Client: One tyrosine of my target, phosphoribosyl-ATP pyrophosphatase, touches both CDR1 and CDR3 of my nanobody.

Target sequence: MDYLQELWEVILNRVKNPREGSYTSKIAMKGKGYAARKVGEEAVEVIVAALEEGKDSLVYEAADLIYHLMVLLAISGVSWEEVVKELESRARHRGGGSAGSGG

Starting nanobody: QVQLVQSGGGLVQAGGSLRLSCAASVRLSTLYLIGWYRQAPGKQRELVADIDSHGDPDYADSGKGRFTISRDNAKNTVYLQMNRLKPEDTAVYYCHALDDFYTDALAWGQGTQVTVSS

This is the structural model for those sequences.
Amino acid sequence: MDYLQELWEVILNRVKNPREGSYTSKIAMKGKGYAARKVGEEAVEVIVAALEEGKDSLVYEAADLIYHLMVLLAISGVSWEEVVKELESRARHRGGGSAGSGG
Amino acid sequence: QVQLVQSGGGLVQAGGSLRLSCAASVRLSTLYLIGWYRQAPGKQRELVADIDSHGDPDYADSGKGRFTISRDNAKNTVYLQMNRLKPEDTAVYYCHALDDFYTDALAWGQGTQVTVSS
């Protein structure tokens, strides 16, 4: 179990079982539109960190972007595992595959 | 550990204004939420307002339309402008911040008394 999967489980739990004082639960209560805007905002912060700041800032903002993307996925009913499987599928299936008996 | 240092507050006549300040020991961009709770004698601590890392505010109904939360990233400071104060706004105001989504632990300032006389 990698750390990203562990993080996903925490996020999913906060979305499904809201808690007072939880930032993740607050995003979920505010809804998909708010969550989507946070993803866009964090993407801009990553760009600024890469172009204007240092490595530590870029690492920090990249982690924040990943976190907020996972929150949006959870609100939208899409699991982190599905995203990983899509990426794996591209690595295995680029250029087409053969389906059929014997093939 | 995030440290929060509050300033402002005091005694004011009904209808008056106060501005609370809260300075953080870290850049505001590293905080998911920062803002204020208040606690009147004999009551539960309640949210007043908070602001997220990108400046999106959230207000409790009790101060909506009268209170404005804002931030100054250069000074790592958030402000609560309280206008048209009422005696029921009398409370200890606590700055709070959230910097860890795993535990959802809030850091708290030392508290500042706001007293609104009629």

Consultant: That is target Y23, on a largely helical surface. All structures and outcomes here are computed and may not reflect real binding. Numbering is sequential along each chain, with no antibody scheme. Mutations are always in the binder, and each design is built on and compared with the best so far, the incumbent.

Client: L33 rests against target Y23 and K26, and F101 against target Y67. D56 pairs with target R37, and D104 with target R14 and R19. Do L33T, D56P, F101P and D104G together make the association less stable?

Consultant: Yes, it is predicted to be less stable. No reliable pose emerges, so new contacts are unknown. Lost charge pairs or prolines constraining the loops could be responsible.

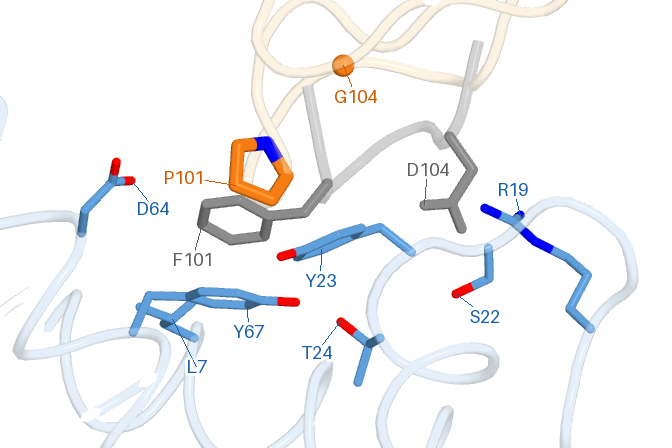
F101P and D104G near target R19, Y23 and Y67, with old side chains gray, new ones orange and target residues blue. Only one of the repeated predictions is pictured each time, with dashes for its possible hydrogen bonds; a bond that most other predictions lack is treated as absent in the text.

Client: Y32 packs against target Y23 and H68 and hydrogen-bonds to target D64. Y102 contacts target Y3 and L7, while T30 and S53 graze target Y60 and K38, respectively. With T30V, Y32E, S53E and Y102R, does the binder attach better?

Consultant: No, it is expected to attach less well, and its placement is uncertain. Charges replace aromatic rings, and E32 might repel target D64, but no mutation is isolated.

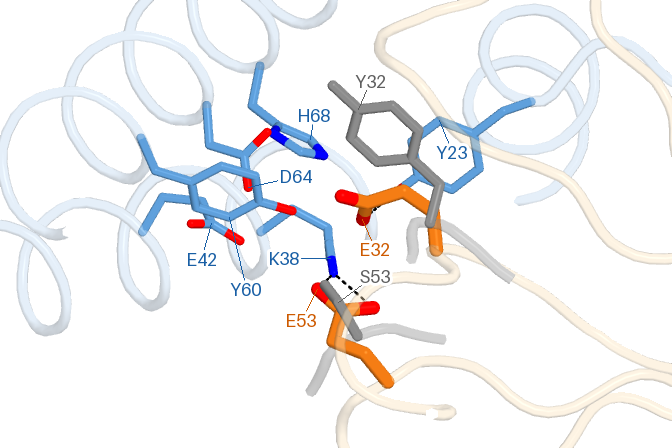
Y32E and S53E with target Y23, K38, D64 and H68.

Client: In CDR2, D52 hydrogen-bonds to target Y34 and forms a salt bridge with target K38, which S53 brushes. L31 and P57 have no steady partners. Are L31D, D52G, S53G and P57L likely to hurt the interaction?

Consultant: Yes, the predicted harm is large, with no dependable pose. The change removes D52's carboxylate, and adjacent glycines may also loosen the loop.

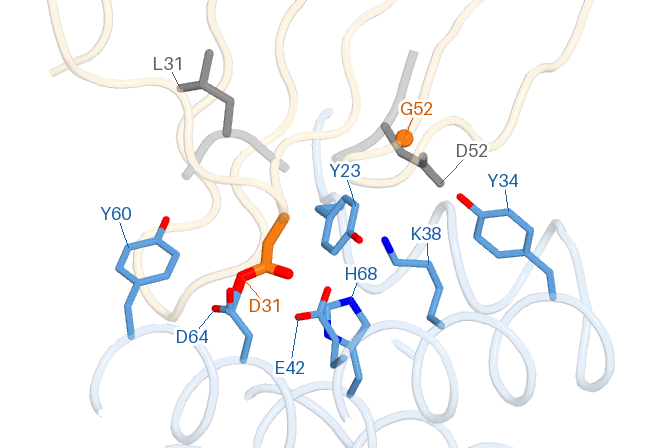
D52G and L31D with target Y34, K38 and D64.

Client: S29 and L31 make no lasting contact, whereas L33 meets target Y23 and K26, and F101 target Y67. Does a design with S29L, L31K, L33I and F101I bind less or more avidly?

Consultant: Less avidly, by prediction, and the pose is unresolved. Isoleucine keeps both contact positions hydrophobic, so shape may matter, though the other mutations could equally be responsible.

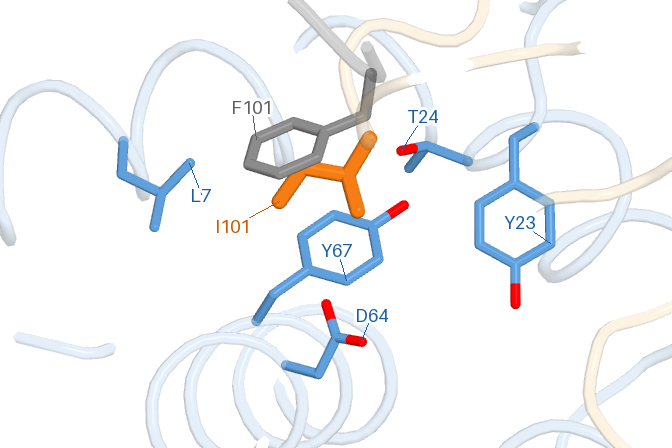
F101I laid onto the incumbent's pose, near target Y23 and Y67.

Client: Consider L33W, D52E, D56Q and D104Q. The leucine lies on target Y23 and K26, and the aspartates pair with target K38, R37 and R14/R19, respectively. Is the association destabilized?

Consultant: Yes, the computed stability falls sharply, leaving no trustworthy pose. Glutamine lacks the charge for a salt bridge, glutamate changes the reach, and tryptophan may crowd its neighbors.

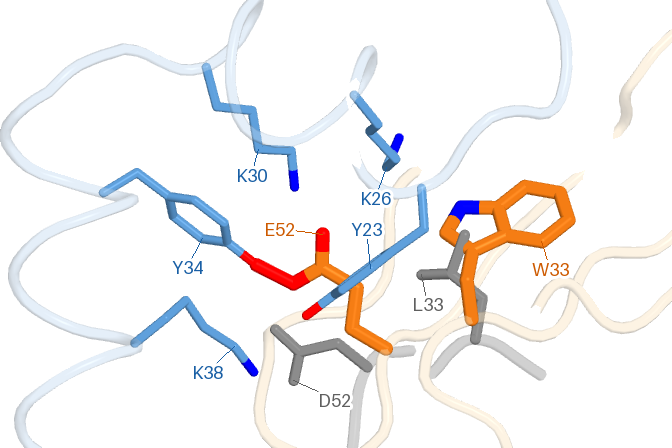
D52E and L33W with target Y23, K26, Y34 and K38.

Client: T30 skims target Y60, L31 has no regular partner, F101 lies against target Y67, and D104 faces target R14 and R19. Do T30V, L31F, F101Y and D104R improve attachment?

Consultant: No, modelled attachment is poorer and the geometry uncertain. Placing an arginine opposite target arginines is a plausible cause, though untested alone.

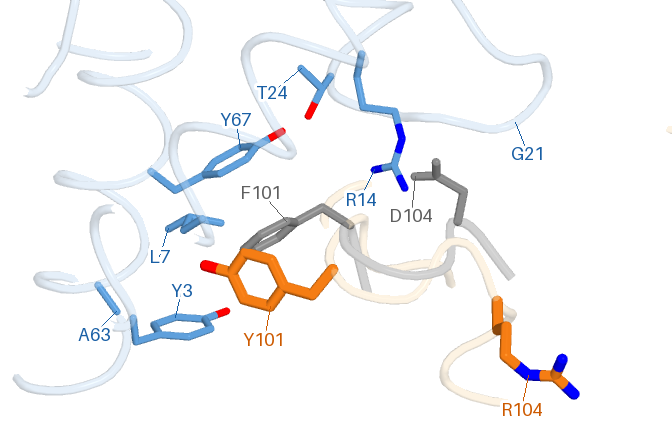
F101Y and D104R with target R14, G21 and Y67.

Client: D50 forms a salt bridge with target K26. Y102 packs against target Y3 and L7, also hydrogen-bonding to the former. Would D50F with Y102V hurt?

Consultant: Yes, severely, according to the prediction, which settles on no pose. A charge pair and an aromatic contact disappear together, so their effects cannot be separated.

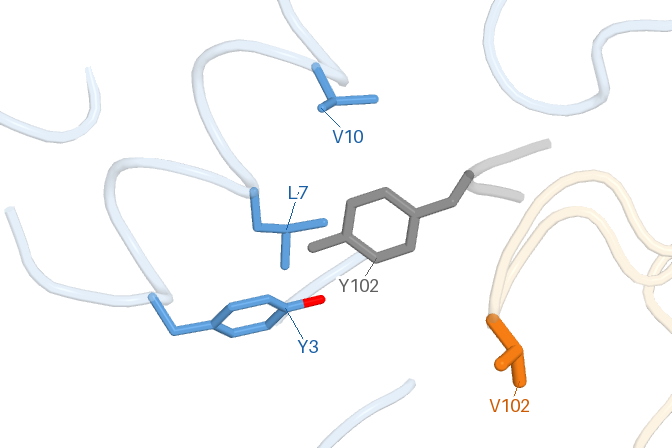
Y102V laid onto the incumbent's pose, beside target Y3, L7 and V10.

Client: Y32 touches target Y23, H68 and D64. D104 rests on target S22 while pairing with target R14 and R19. Is binding less or more avid with Y32F and D104E?

Consultant: Predicted avidity is about equal, so the incumbent stays. The pose shifts: F32 keeps only target Y23, E104 retains the arginine pairings, and binder H54 gains a hydrogen bond to target E61. Preserving the ring and the charge may allow this adjustment.

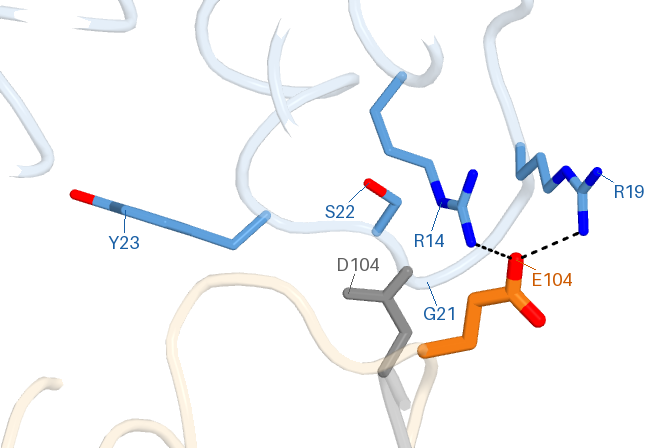
D104E with target R14, R19 and S22.

Client: D52 engages target Y34 and K38, and F101 target Y67. Do D52L and F101Y make the association less stable?

Consultant: Yes, stability is expected to drop, and no clear pose forms. Leucine cannot supply aspartate's polar bonds, although the added tyrosine hydroxyl could also matter.

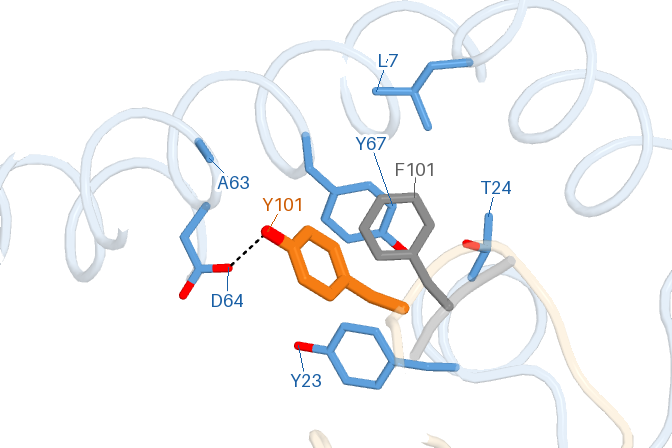
F101Y with target Y23, D64 and Y67.

Client: L33 and D58 both lean on target K26, D58 forming a salt bridge and L33 also touching target Y23. Does the binder attach better with L33Y and D58E?

Consultant: No, less well in the model, with no convincing placement. Both side chains grow, which may overcrowd the space around that lysine.

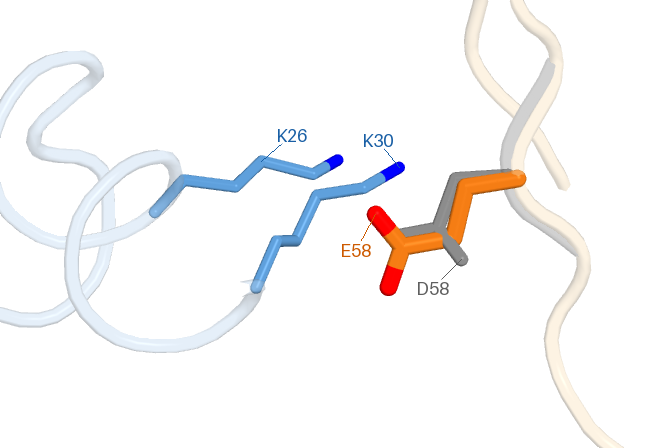
D58E laid onto the incumbent's pose, near target K26 and K30.

Client: Is D52L alone, at the position bonded to target Y34 and K38, likely to hurt?

Consultant: Yes, the predicted loss is large, and the pose becomes unreliable. Leucine is similar in size, which suggests that the carboxylate is what counts. The loss is milder alongside F101Y, but the contacts cannot say why.

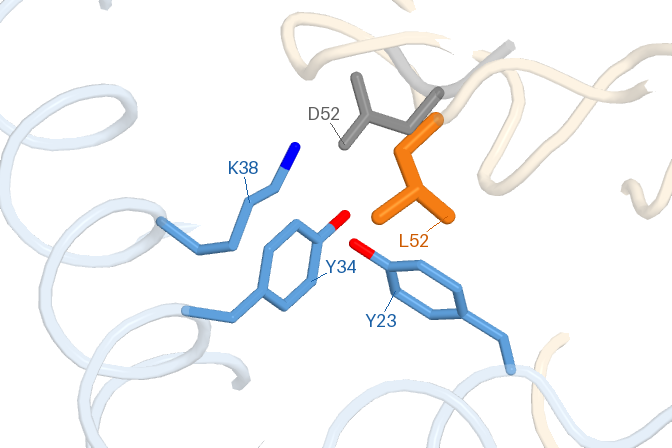
D52L laid onto the incumbent's pose, beside target Y34 and K38.

Client: Neither S29 in CDR1 nor T103 in CDR3 steadily touches the target. Does the design with S29N and T103A bind less or more avidly?

Consultant: Less avidly, as computed, and without a settled pose. Direct contacts offer no explanation, though loop shape might change.

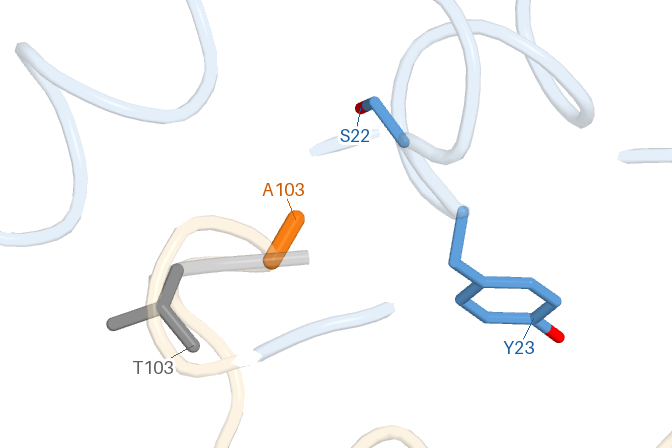
T103A near target S22 and Y23.

Client: D104 sits against target S22 and pairs with target R14 and R19. Does D104Y alone destabilize the association?

Consultant: Yes, predicted stability is far lower, with no credible pose. A bulky neutral ring probably suits this spot poorly. That fits the other designs here: only the one with glutamate holds level.

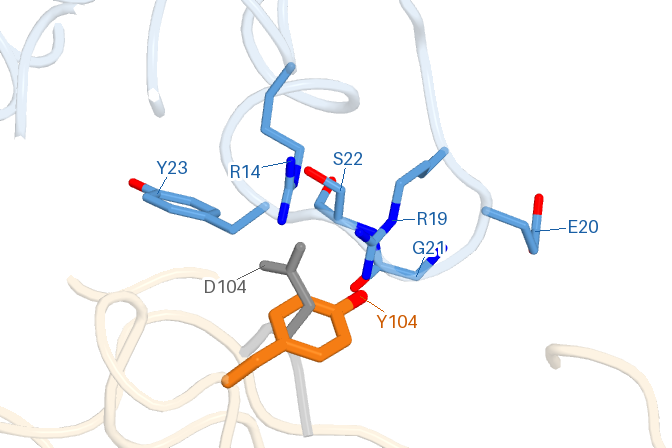
D104Y laid onto the incumbent's pose, near target R14, R19 and S22.

Client: D99 in CDR3 has no steady target partner. Does D99H improve attachment?

Consultant: Yes, the binder is predicted to attach far better, and this becomes the incumbent. H99 makes no lasting contact either, but binder S53 now hydrogen-bonds to target K38, and binder D104 to the backbone of target Y23. The effect seems indirect, perhaps through loop conformation or the removal of a negative charge.

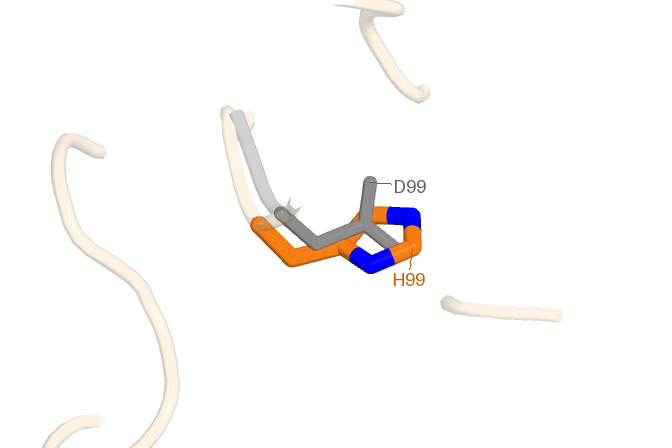
D99H, with no target residue close enough to be drawn.

Client: In this incumbent, the backbone of T30 hydrogen-bonds to target Y60, and L31 has no steady contact. Are T30R and L31I likely to hurt?

Consultant: No, they are expected to help, and both join H99 in the incumbent. R30 keeps the backbone bond, packs against target Y60, hydrogen-bonds to target S57 and pairs with target E61. Binder R27 pairs with target E53, while binder D58 loses its packing against target K26. Arginine's reach and charge plausibly suit this acidic patch, but I31, despite making no steady contact, may contribute.

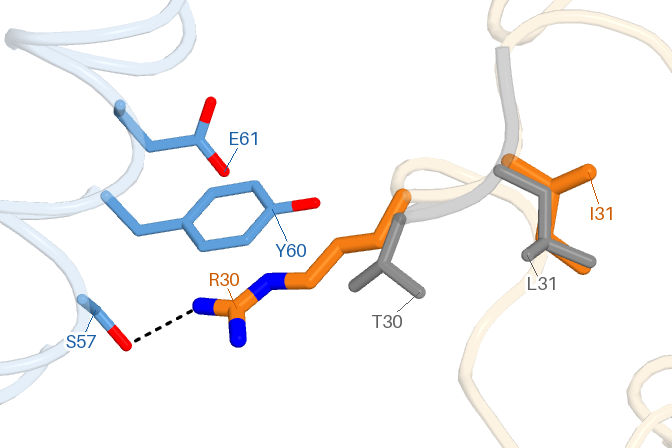
T30R and L31I with target S57, Y60 and E61.

Client: F101 touches target Y67, and Y102 now rests on target L7 and V10. D100 and L106 lack steady partners. Is binding less or more avid with D100N, F101S, Y102V and L106A?

Consultant: More avid, by prediction, so all four are kept. S101 nestles against target Y23 and Y67, V102 keeps target L7, and binder D56 gains a salt bridge to target K30. A slimmer, less acidic CDR3 may settle more easily. Y102V's presence here points toward D50F as the earlier problem, though the backgrounds differ.

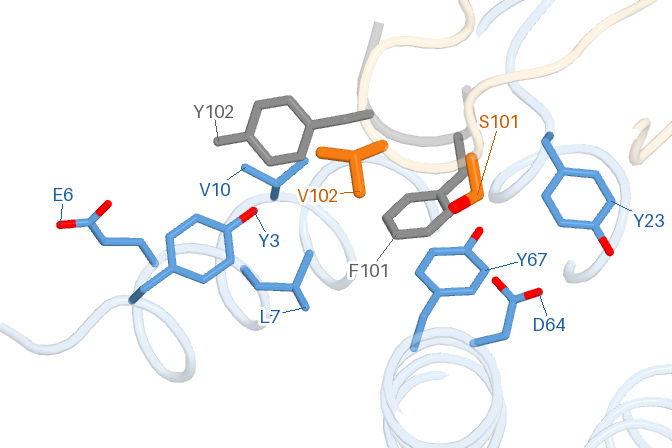
F101S and Y102V with target L7, Y23 and Y67.

Client: Which design is best overall?

Consultant: That one, combining T30R, L31I, D99H, D100N, F101S, Y102V and L106A. It has a confidently modelled interface and is predicted to bind far better than the start.

Final sequence: QVQLVQSGGGLVQAGGSLRLSCAASVRLSRIYLIGWYRQAPGKQRELVADIDSHGDPDYADSGKGRFTISRDNAKNTVYLQMNRLKPEDTAVYYCHALHNSVTDAAAWGQGTQVTVSS

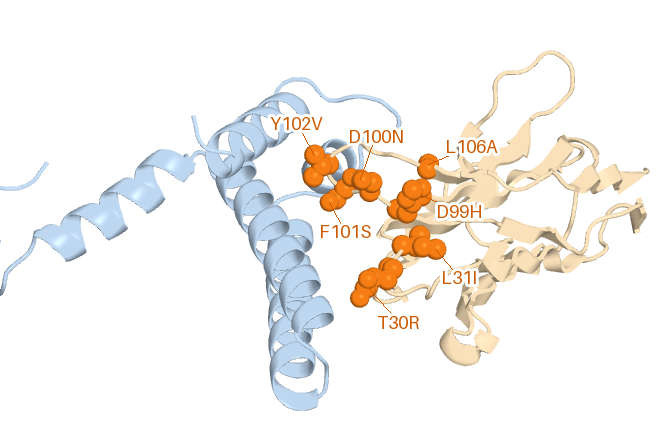
The whole final complex, with the target pale blue, the binder pale orange and side chains differing from the start as orange spheres.

Client: What does this target want from a binder?

Consultant: The predictions favor hydrophobic cover for target Y23, supplied by binder Y32, L33 and L98, and an acidic CDR2 facing the target's basic residues. Binder D50 and D58 pair with target K26, D56 with target K30 and R37, and D52 with target K38. Binder S53 also hydrogen-bonds to that lysine, and H54 to target E41 and E45.

They favor an acid at binder 104, although in the final model it meets target G21, S22 and the Y23 backbone rather than the arginines. Likewise, binder R30 retains only its packing on target Y60, so its salt bridge is less certain. Histidine is preferred over aspartate at binder 99, and smaller side chains at 101 and 102 work in the final combination.

They weigh most clearly against leucine at binder 52 and tyrosine at 104, each tested alone. Designs replacing binder L33 or neutralizing other interface aspartates also fare worse, though always alongside other mutations.